# Antibody variants against sulfiredoxin

The target is sulfiredoxin from Schizosaccharomyces pombe: MTSIHTGSNNNIVELDMSELIRPIPPVLDMNKVNSMMETMTGKTPPASCGLTSEDLEAGELPPVDVLTFKKSGKPYYFAFGGCHRLRAHDEAGRKKVRCKLVNCSPNTLRLYLGASANKFLDSD

The starting antibody Fv, numbered sequentially along each chain: VH: EVQLVQSGAEVKKPGSSVKVSCKASGYTSIFSIIHWVRQAPGQGLEWIGEISLLYGSTKYNQKFKDRATLTVDKSTSTAYMELSSLRSEDTAVYYCARSKMYYGSDPLEVWGQGTLVTVSS VL: DIQMTQSPSSVSASVGDRVTITCKASQSISHFLAWYQQKPGKSPKLLIYKTDIRASGVPSRFSDSGSGTDFTLTISSLQPEDFATYFCQQFRGKPWTFGGGTKVEIK

A model of the two together, with the target as the first chain:
Amino acid sequence: MTSIHTGSNNNIVELDMSELIRPIPPVLDMNKVNSMMETMTGKTPPASCGLTSEDLEAGELPPVDVLTFKKSGKPYYFAFGGCHRLRAHDEAGRKKVRCKLVNCSPNTLRLYLGASANKFLDSD
Amino acid sequence: EVQLVQSGAEVKKPGSSVKVSCKASGYTSIFSIIHWVRQAPGQGLEWIGEISLLYGSTKYNQKFKDRATLTVDKSTSTAYMELSSLRSEDTAVYYCARSKMYYGSDPLEVWGQGTLVTVSS
Amino acid sequence: DIQMTQSPSSVSASVGDRVTITCKASQSISHFLAWYQQKPGKSPKLLIYKTDIRASGVPSRFSDSGSGTDFTLTISSLQPEDFATYFCQQFRGKPWTFGGGTKVEIK
Repeated sequence: MTSIHTGSNNNIVELDMSELIRPIPPVLDMNKVNSMMETMTGKTPPASCGLTSEDLEAGELPPVDVLTFKKSGKPYYFAFGGCHRLRAHDEAGRKKVRCKLVNCSPNTLRLYLGASANKFLDSD
Repeated sequence: EVQLVQSGAEVKKPGSSVKVSCKASGYTSIFSIIHWVRQAPGQGLEWIGEISLLYGSTKYNQKFKDRATLTVDKSTSTAYMELSSLRSEDTAVYYCARSKMYYGSDPLEVWGQGTLVTVSS
Repeated sequence: DIQMTQSPSSVSASVGDRVTITCKASQSISHFLAWYQQKPGKSPKLLIYKTDIRASGVPSRFSDSGSGTDFTLTISSLQPEDFATYFCQQFRGKPWTFGGGTKVEIK
């Protein structure tokens, strides 16, 4: 079985942080947040960068996974993970973040959001 | 667009409790953190705490944590603030205000109309 | 708790004047500051936050600046509708805290 890194640009967009809904309160390790901020600003203690993956450019963090749901032609964006990366963007004063979009069904979102969100999730 | 409508003014005696409601309406209202802020007459603003409409998770200002209780009725998208052991210095307008469920910190973009609570003997 | 010190407590100004209100945090709040306008008998209304994000419908004569501990709200040309009390608020750390307010009076 071959493990393939699919293209880093597949469904990757840059979204305003203000468009991302975060339903789950974050549990943050601020040392991790600060390390990510140093990567984003190009600030590193050694000459070599220790945070880079094969598919990342210098100064980038991995894109945040974002579930997207369209209703009446308007997309809504949900980030259930990526809390450290998102906090680091906010702390660094960034307004935009790289996101990997994953379309999802209303039933999938209902599992995450619960029945109290049914009015939003059901058709109209 | 989210709107917040609060329950009406209340007159209370010292030592009693008050429960103020805040009904959120609008298509995306369930994705709200409802904050409670009070303003004594002629005074500044004081943050009491917050509650997620979606999950009911709370945070409190330590000053109020022994007397304030924040709850939510998810079926009606209504948040409640109960303040117990009332004193005359609790006389204030009590506001609910909404921030988005968003990463980082978001400001208080939508405010309810306020609820005057008067504590007098 | 992060204390917010706002000055002046009041200012009287004429239409067309430049008005500057300052807000100082007791420790760094980075850029996590918001400004609110409150007219008599009304709820506060968000004006500007994070130093450059203007709420919808807020006129361009309102601007803010600063980061860290020192912040400024400026009204570049005061209008009669700008009579109000203005509050700053840090939203970096809980509990969220507000400045004491600045009452802007128009003569």

All structures and outcomes here are computed predictions, and none has been tested in an experiment.

## The heavy-chain CDR3 and neighbouring loops

What happens when the starting design takes heavy-chain Tyr103Ala and Gly104Ala?

It ranks higher and becomes the current lead, the base for further mutations. Tyr103 reaches target Arg22, Ala79, Cys83 and Leu86, whereas alanine sits against Met17, Leu20 and Leu86 and forms a backbone hydrogen bond with Leu20. Gly104 only grazes target Asp90, but Ala104 bonds backbone to backbone with Met17. The loop probably gains from this main-chain pairing, though the two mutations cannot be credited separately.

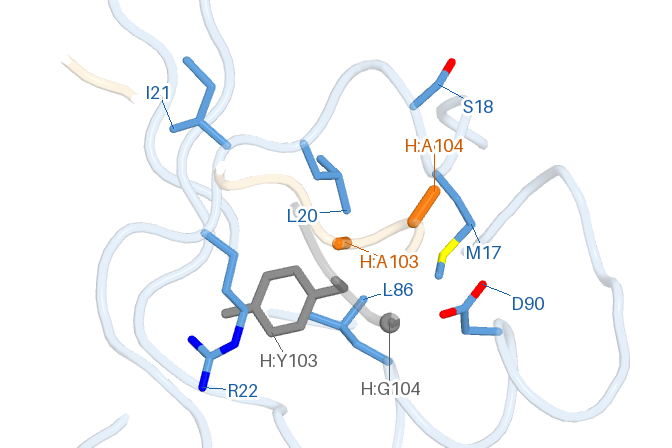
Heavy-chain Tyr103Ala and Gly104Ala, with old side chains in gray, new ones in orange and target residues, including Met17, Leu20 and Leu86, in blue. These views use one predicted model apiece and draw its polar contacts as dashes; the text counts only contacts that most of the models share.

How do heavy-chain Tyr102Thr and Ser105Leu fare with light-chain Phe32His?

The rank is about the same, so the current lead stays. Tyr102 lies along target Ser18 to Ile21, while threonine touches only Ser18. Leu105 gives up serine's side-chain hydrogen bond to target Asp90, but light-chain His32 makes one to the same residue, which may compensate.

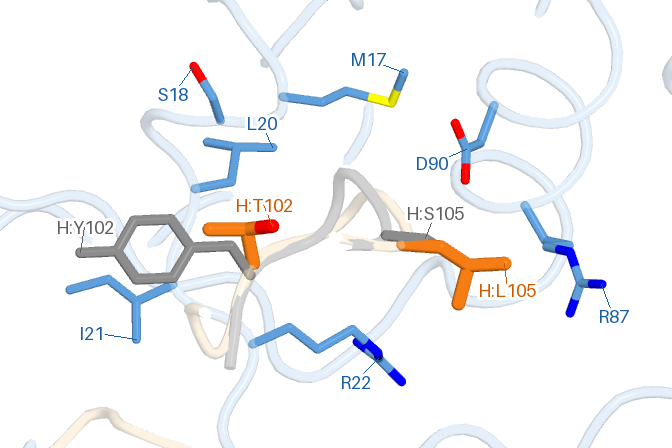
Heavy-chain Tyr102Thr and Ser105Leu near target Ser18, Leu20 and Asp90.

What about heavy-chain Tyr27Phe with Ser105His?

This design ranks roughly level and is set aside. Phe27 settles against target Lys71, Tyr76 and Phe120, which the tyrosine only brushes. His105 loses the side-chain bond to target Asp90 but retains the backbone one, so gains and losses may cancel.

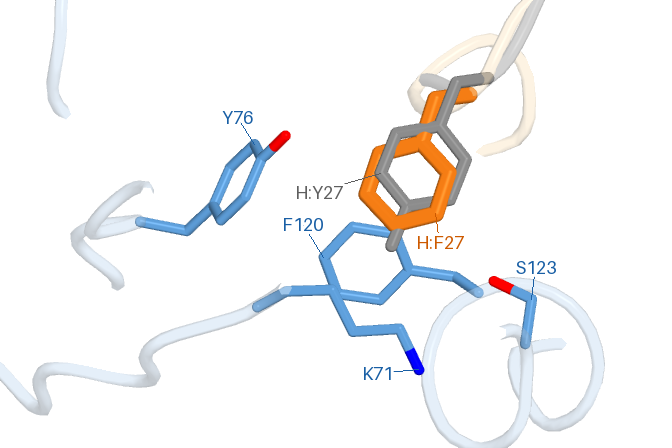
Heavy-chain Tyr27Phe beside target Lys71, Tyr76 and Phe120.

Do heavy-chain Ala103Tyr and Ser105Arg, with light-chain Phe32Tyr, move the rank?

Not appreciably, and the current lead stands. Tyr103 reaches target Arg22 and Ala79 again while keeping the Leu20 backbone bond, but heavy-chain Ala104 loses its bond to Met17. Arg105 brings a positive charge close to target Arg87. New hydrogen bonds from light-chain Tyr32 to target Asp90 and Glu91 may offset those costs.

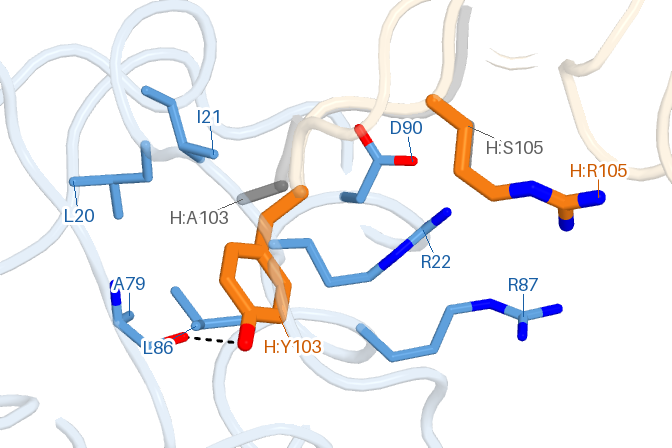
Heavy-chain Ala103Tyr and Ser105Arg among target Leu20, Ala79, Arg87 and Asp90.

## The loops flanking the centre

Where do heavy-chain Leu54Arg and light-chain His31Arg and Arg92Asn place the design?

They place it lower than the current lead. Arg54 hydrogen-bonds to target Leu113 and Ser116 in place of leucine's snug contact with Ser116. In the light chain, Arg31 shifts from target Glu91 toward Gly93, and Asn92 cannot keep the salt bridge to Glu91. A looser hold on that glutamate is one possible cause, and the lost bond between heavy-chain Ala104 and target Met17 is another.

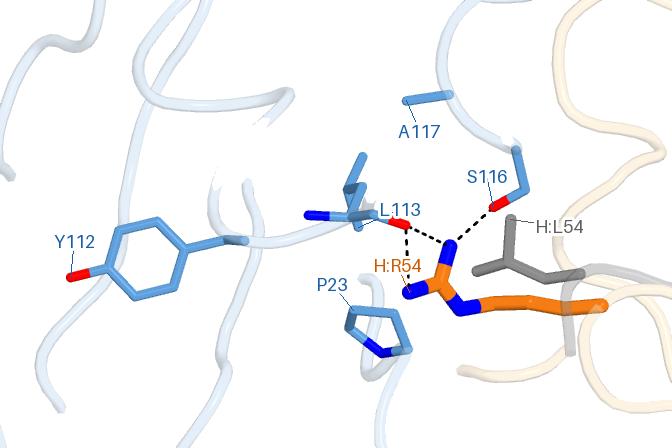
Heavy-chain Leu54Arg next to target Leu113 and Ser116.

What comes of heavy-chain Phe31Trp and Ala104Ser plus light-chain Ser30Asn?

The ranking hardly moves, and none is kept. Trp31 retains phenylalanine's hydrophobic partners, target Ile21, Phe78, Leu113 and Phe120, and adds Pro23. Ser104 holds target Met17 as alanine does. Light-chain Asn30 turns a faint contact with target Glu91 into hydrogen bonding, so extra contacts do not necessarily raise a design.

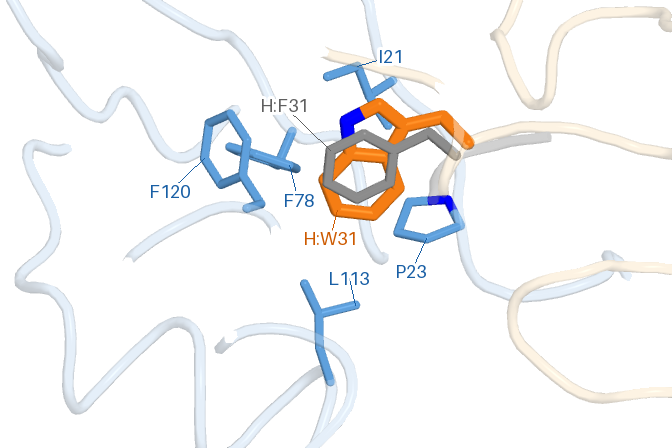
Heavy-chain Phe31Trp with target Ile21, Pro23, Phe78, Leu113 and Phe120.

## In and around the heavy-chain CDR3

How does a design with heavy-chain Ser32Tyr, Ser52Asp and Tyr102Thr compare?

It ranks higher, and all three mutations pass into the current lead. Positions 32 and 52 have no lasting contact with the target before or after. Thr102 covers less than tyrosine, touching target Ser18 and Leu20. Elsewhere, heavy-chain Ile30 now meets target Ser116 and heavy-chain Leu54 meets Leu113. The loops may seat differently, but no single mutation can be given the credit.

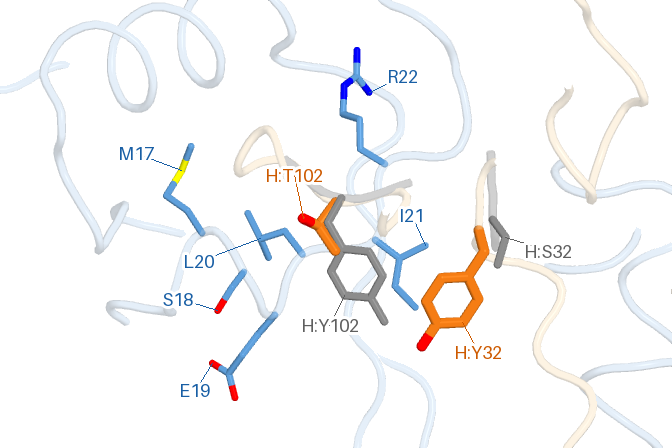
Heavy-chain Tyr102Thr and Ser32Tyr with the target stretch from Met17 to Arg22.

And heavy-chain Asp106Thr alone?

The design ranks slightly higher and takes over as the current lead. The mutation removes a negative charge, but neither residue steadily touches the target, so contacts do not explain the gain.

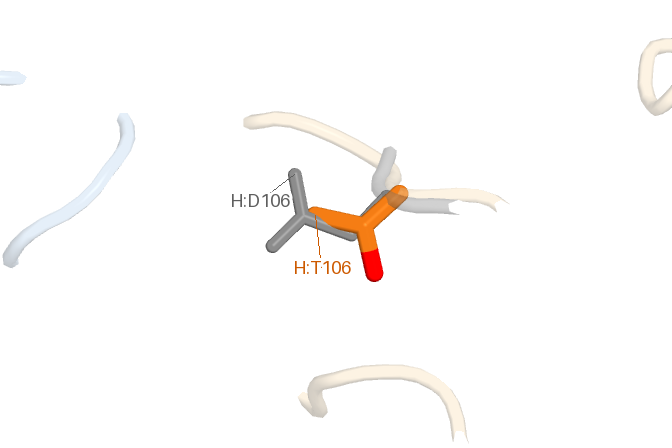
Heavy-chain Asp106Thr, with no target residue near enough to be drawn.

What follows from heavy-chain Ala103Arg and Ser105Leu with light-chain Gly93Ser?

A lower rank follows, and they are dropped. Arg103 stretches to target Arg22, Ala79 and Cys83 but leaves Met17, putting a long, charged side chain at a partly hydrophobic site. Leu105 loses the side-chain bond to target Asp90, and light-chain position 93 stays clear of the target. Either heavy-chain mutation could contribute.

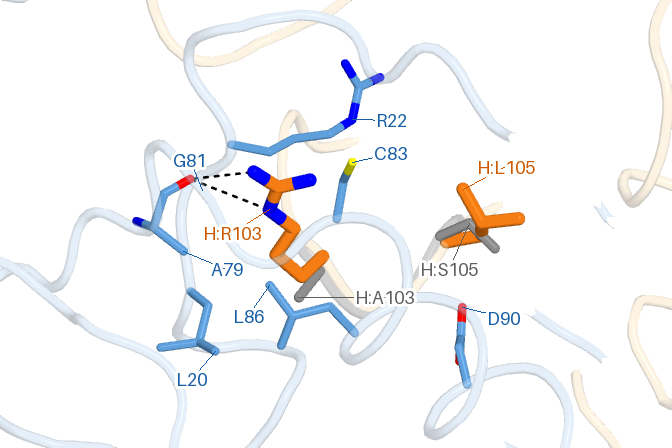
Heavy-chain Ala103Arg and Ser105Leu near target Arg22, Cys83, Leu86 and Asp90.

Does light-chain Lys50Asn make a difference?

The design ranks about even with the current lead, which is retained. Lysine forms a salt bridge with target Asp90, while the shorter, neutral asparagine makes no stable contact. The bridge appears dispensable, perhaps because other binder residues also hold Asp90.

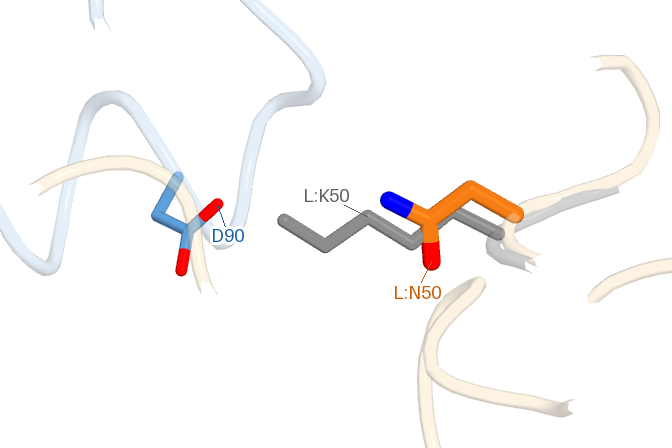
Light-chain Lys50Asn beside target Asp90.

## The hydrophobic patch and the heavy-chain CDR1 and CDR2

What is the effect of heavy-chain Leu54Glu and Thr102Val?

Together they rank lower than the current lead. Leu54 rests against target Pro23, Leu113 and Ser116, whereas glutamate engages only Ser116. Heavy-chain Phe31 and Tyr55 also lose hydrophobic contacts. Val102 adds target Ile21, so the charge beside a nonpolar surface seems the likelier cost.

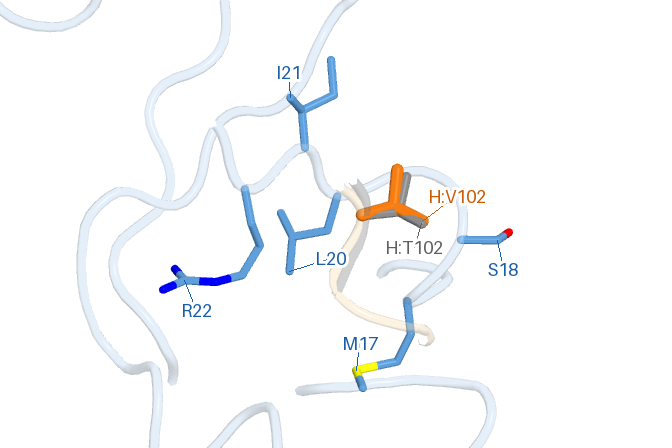
Heavy-chain Thr102Val alongside target Ser18, Leu20 and Ile21.

How do heavy-chain Ile30Met and Phe31Leu do with light-chain Lys50His?

This design ranks lower and is discarded. Leu31 keeps target Ile21 but loses Phe78, Leu113 and Phe120. Met30 moves from target Ser116 and Lys119 to Ala117 and Phe120, and light-chain His50 gives up the Asp90 salt bridge. Since Lys50Asn removes that bridge without evident cost, the missing aromatic ring at 31 is a plausible cause.

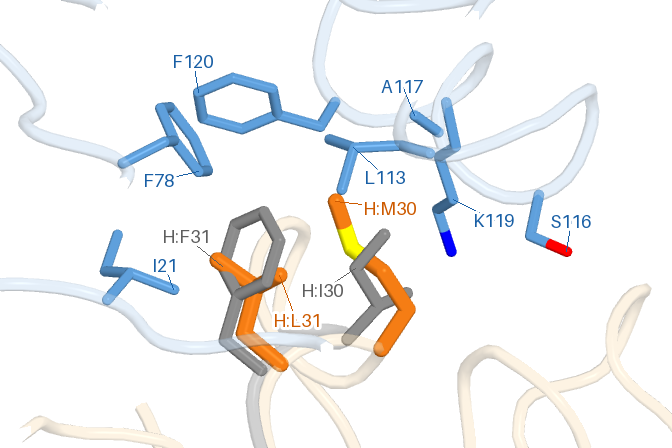
Heavy-chain Ile30Met and Phe31Leu facing target Ile21, Phe78, Leu113 and Phe120.

## The central loop and the rim

What does heavy-chain Ser105Trp do on its own?

It leaves the rank essentially unchanged and is not adopted. Tryptophan trades serine's side-chain bond to target Asp90 for contact with Arg87, and the backbone bond to Asp90 survives. The position seems to have room for a large residue.

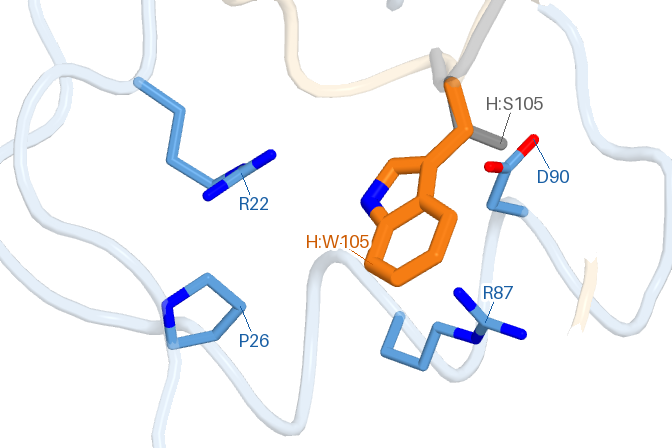
Heavy-chain Ser105Trp near target Arg87 and Asp90.

What if heavy-chain Ala103Phe is paired with Ser105Lys?

The pair ranks far lower, leaving the current lead in place. Phe103 spreads over target Ile21, Arg22, Ala79 and Cys83 but loses Met17. Lys105 drops the side-chain bond to target Asp90 and approaches the like-charged Arg87. Heavy-chain Ile30 and Leu54 lose contacts too, suggesting that bulk, repulsion or both disturb the wider fit.

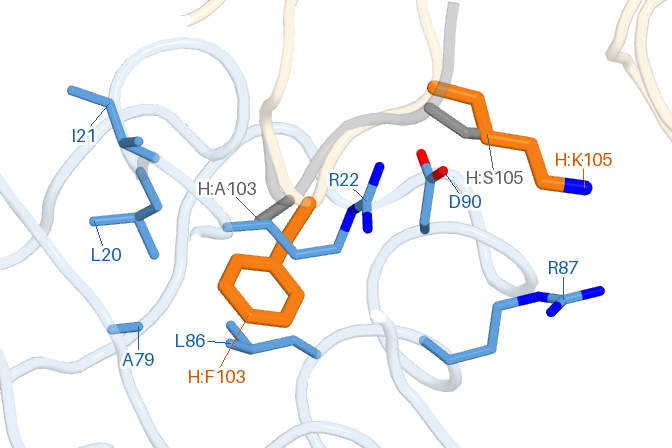
Heavy-chain Ala103Phe and Ser105Lys among target Leu20, Arg22, Arg87 and Asp90.

Where does heavy-chain Ile30Asn with light-chain Asp52Ala land?

It lands about level with the current lead and does not replace it. Asn30 only skims target Ser116 and Lys119, where isoleucine sits closely, and light-chain Ala52 loses the salt bridge to target Lys95. Neither interaction looks essential, although new contacts from heavy-chain Tyr27 may compensate.

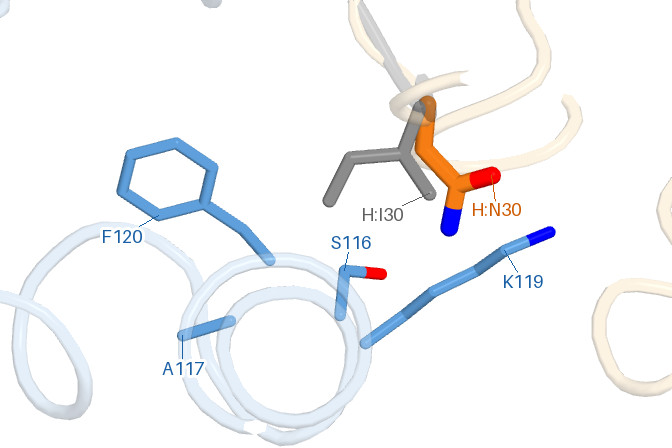
Heavy-chain Ile30Asn beside target Ser116 and Lys119.

How do heavy-chain Ala103Phe and Ala104Gly rank with light-chain Arg92Tyr?

They rank lower and are not carried forward. Both heavy-chain residues keep their backbone bonds, but neither nestles against target Met17 any longer. Light-chain Tyr92 replaces the salt bridge to target Glu91 with a hydrogen bond. Phe103 is again a suspect, though it is not tested alone.

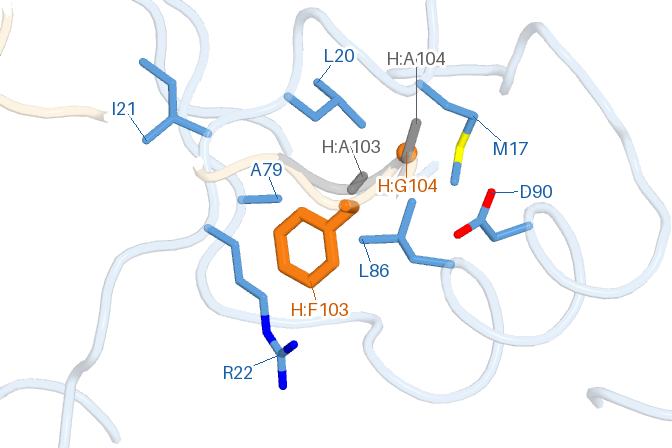
Heavy-chain Ala103Phe and Ala104Gly with target Met17, Leu20 and Leu86.

Is anything changed by heavy-chain Ala104Asn and light-chain Phe32His?

The rank is much the same, so the current lead holds. Asn104 preserves alanine's contacts with target Met17 and Ser18, including the backbone bond. Light-chain His32 stays against target Asp90 and Glu91 and adds a hydrogen bond to Asp90, while light-chain Ser30 and His31 lose their bonds to the target backbone.

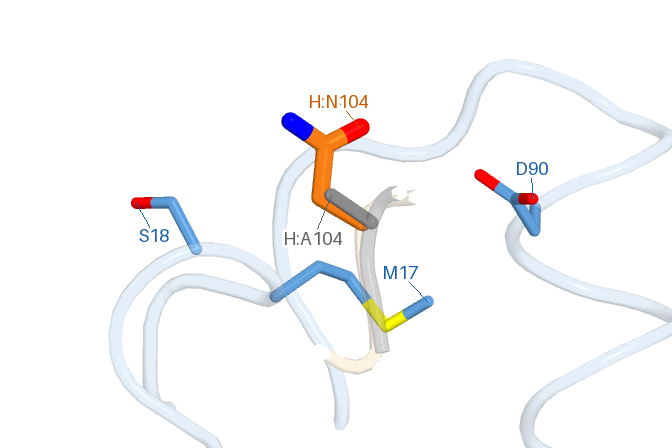
Heavy-chain Ala104Asn next to target Met17 and Ser18.

What about heavy-chain Ala103Met by itself?

The design ranks far lower and is set aside. Methionine keeps alanine's contacts with target Met17, Leu20 and Leu86 and adds Arg22. Farther away, however, heavy-chain Leu54 loses target Leu113, and heavy-chain Tyr55 loses Pro23 and Ile24. The longer side chain may shift the antibody enough to loosen the neighbouring loop.

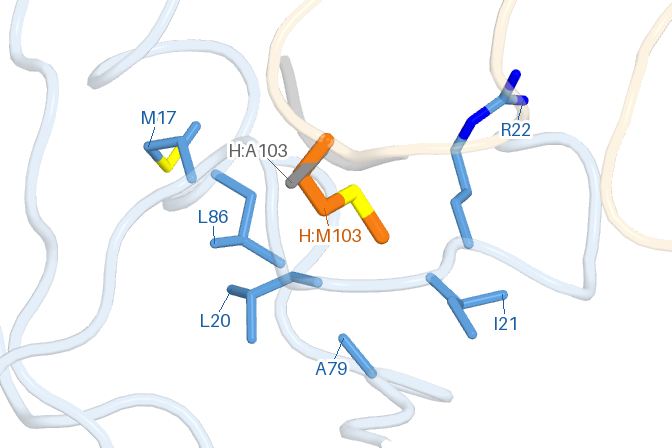
Heavy-chain Ala103Met amid target Met17, Leu20, Arg22 and Leu86.

How do light-chain Ser30Tyr, Phe32Asn and Arg92His fare together?

They rank on a par with the current lead, which stays. Tyr30 exchanges serine's bond to the target Glu91 backbone for contacts with Asn34, Met37 and Glu91. Asn32 and His92 hydrogen-bond to target Glu91, replacing an aromatic contact and a salt bridge. This polar surface seems to accept different sets of partners.

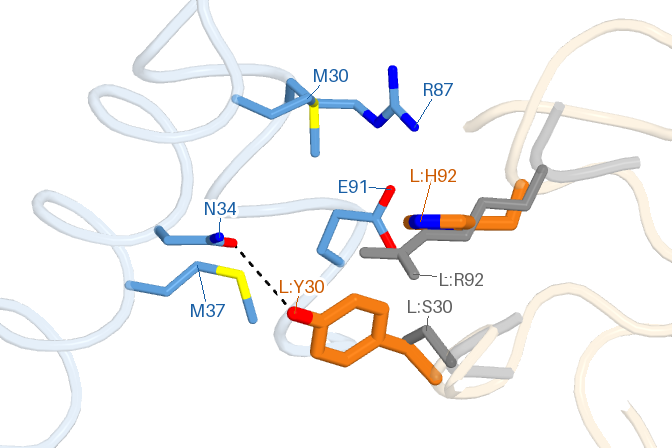
Light-chain Arg92His and Ser30Tyr near target Asn34, Met37, Arg87 and Glu91.

## The interface as a whole

The best design overall carries heavy-chain Ser32Tyr, Ser52Asp, Tyr102Thr, Tyr103Ala, Gly104Ala and Asp106Thr, with the light chain unchanged. It ranks far higher than the start, and its interface is predicted with confidence.

Its sequence is: VH: EVQLVQSGAEVKKPGSSVKVSCKASGYTSIFYIIHWVRQAPGQGLEWIGEIDLLYGSTKYNQKFKDRATLTVDKSTSTAYMELSSLRSEDTAVYYCARSKMTAASTPLEVWGQGTLVTVSS VL: DIQMTQSPSSVSASVGDRVTITCKASQSISHFLAWYQQKPGKSPKLLIYKTDIRASGVPSRFSDSGSGTDFTLTISSLQPEDFATYFCQQFRGKPWTFGGGTKVEIK

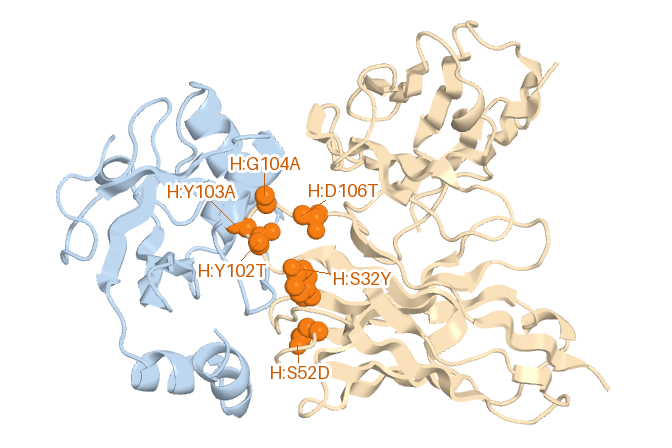
The whole final complex, with the target in pale blue, the binder in pale orange and side chains that differ from the start as orange spheres.

What does this target want from a binder?

The predictions favor a heavy-chain CDR3 that pairs its backbone with the target's, joining positions 101, 103 and 104 to target Arg22, Leu20 and Met17. Alanine is the preferred residue at 103. Methionine alone ranks far lower, designs with phenylalanine or arginine also fall, and tyrosine only draws level alongside other mutations. Threonine at 102 and alanine at 104 belong to higher-ranking combinations, while 105 keeps its backbone bond to target Asp90 with every side chain tried.

On the target's hydrophobic surface around Ile21, Pro23, Phe78, Leu113 and Phe120, the predictions favor an aromatic ring at heavy-chain 31 and leucine at 54, with Tyr55 alongside. Designs that shrink 31 or put a charge at 54 rank lower, though each carries other mutations.

The light chain supplies mainly polar partners for target Asp90 and Glu91, with more freedom of choice. Either of its salt bridges from Lys50 and Asp52 can go with little predicted cost, whereas replacing Arg92 gives level or lower combinations. Above all, the predictions argue against adding bulk at heavy-chain 103, where extra local contacts tend to come with losses elsewhere in the interface.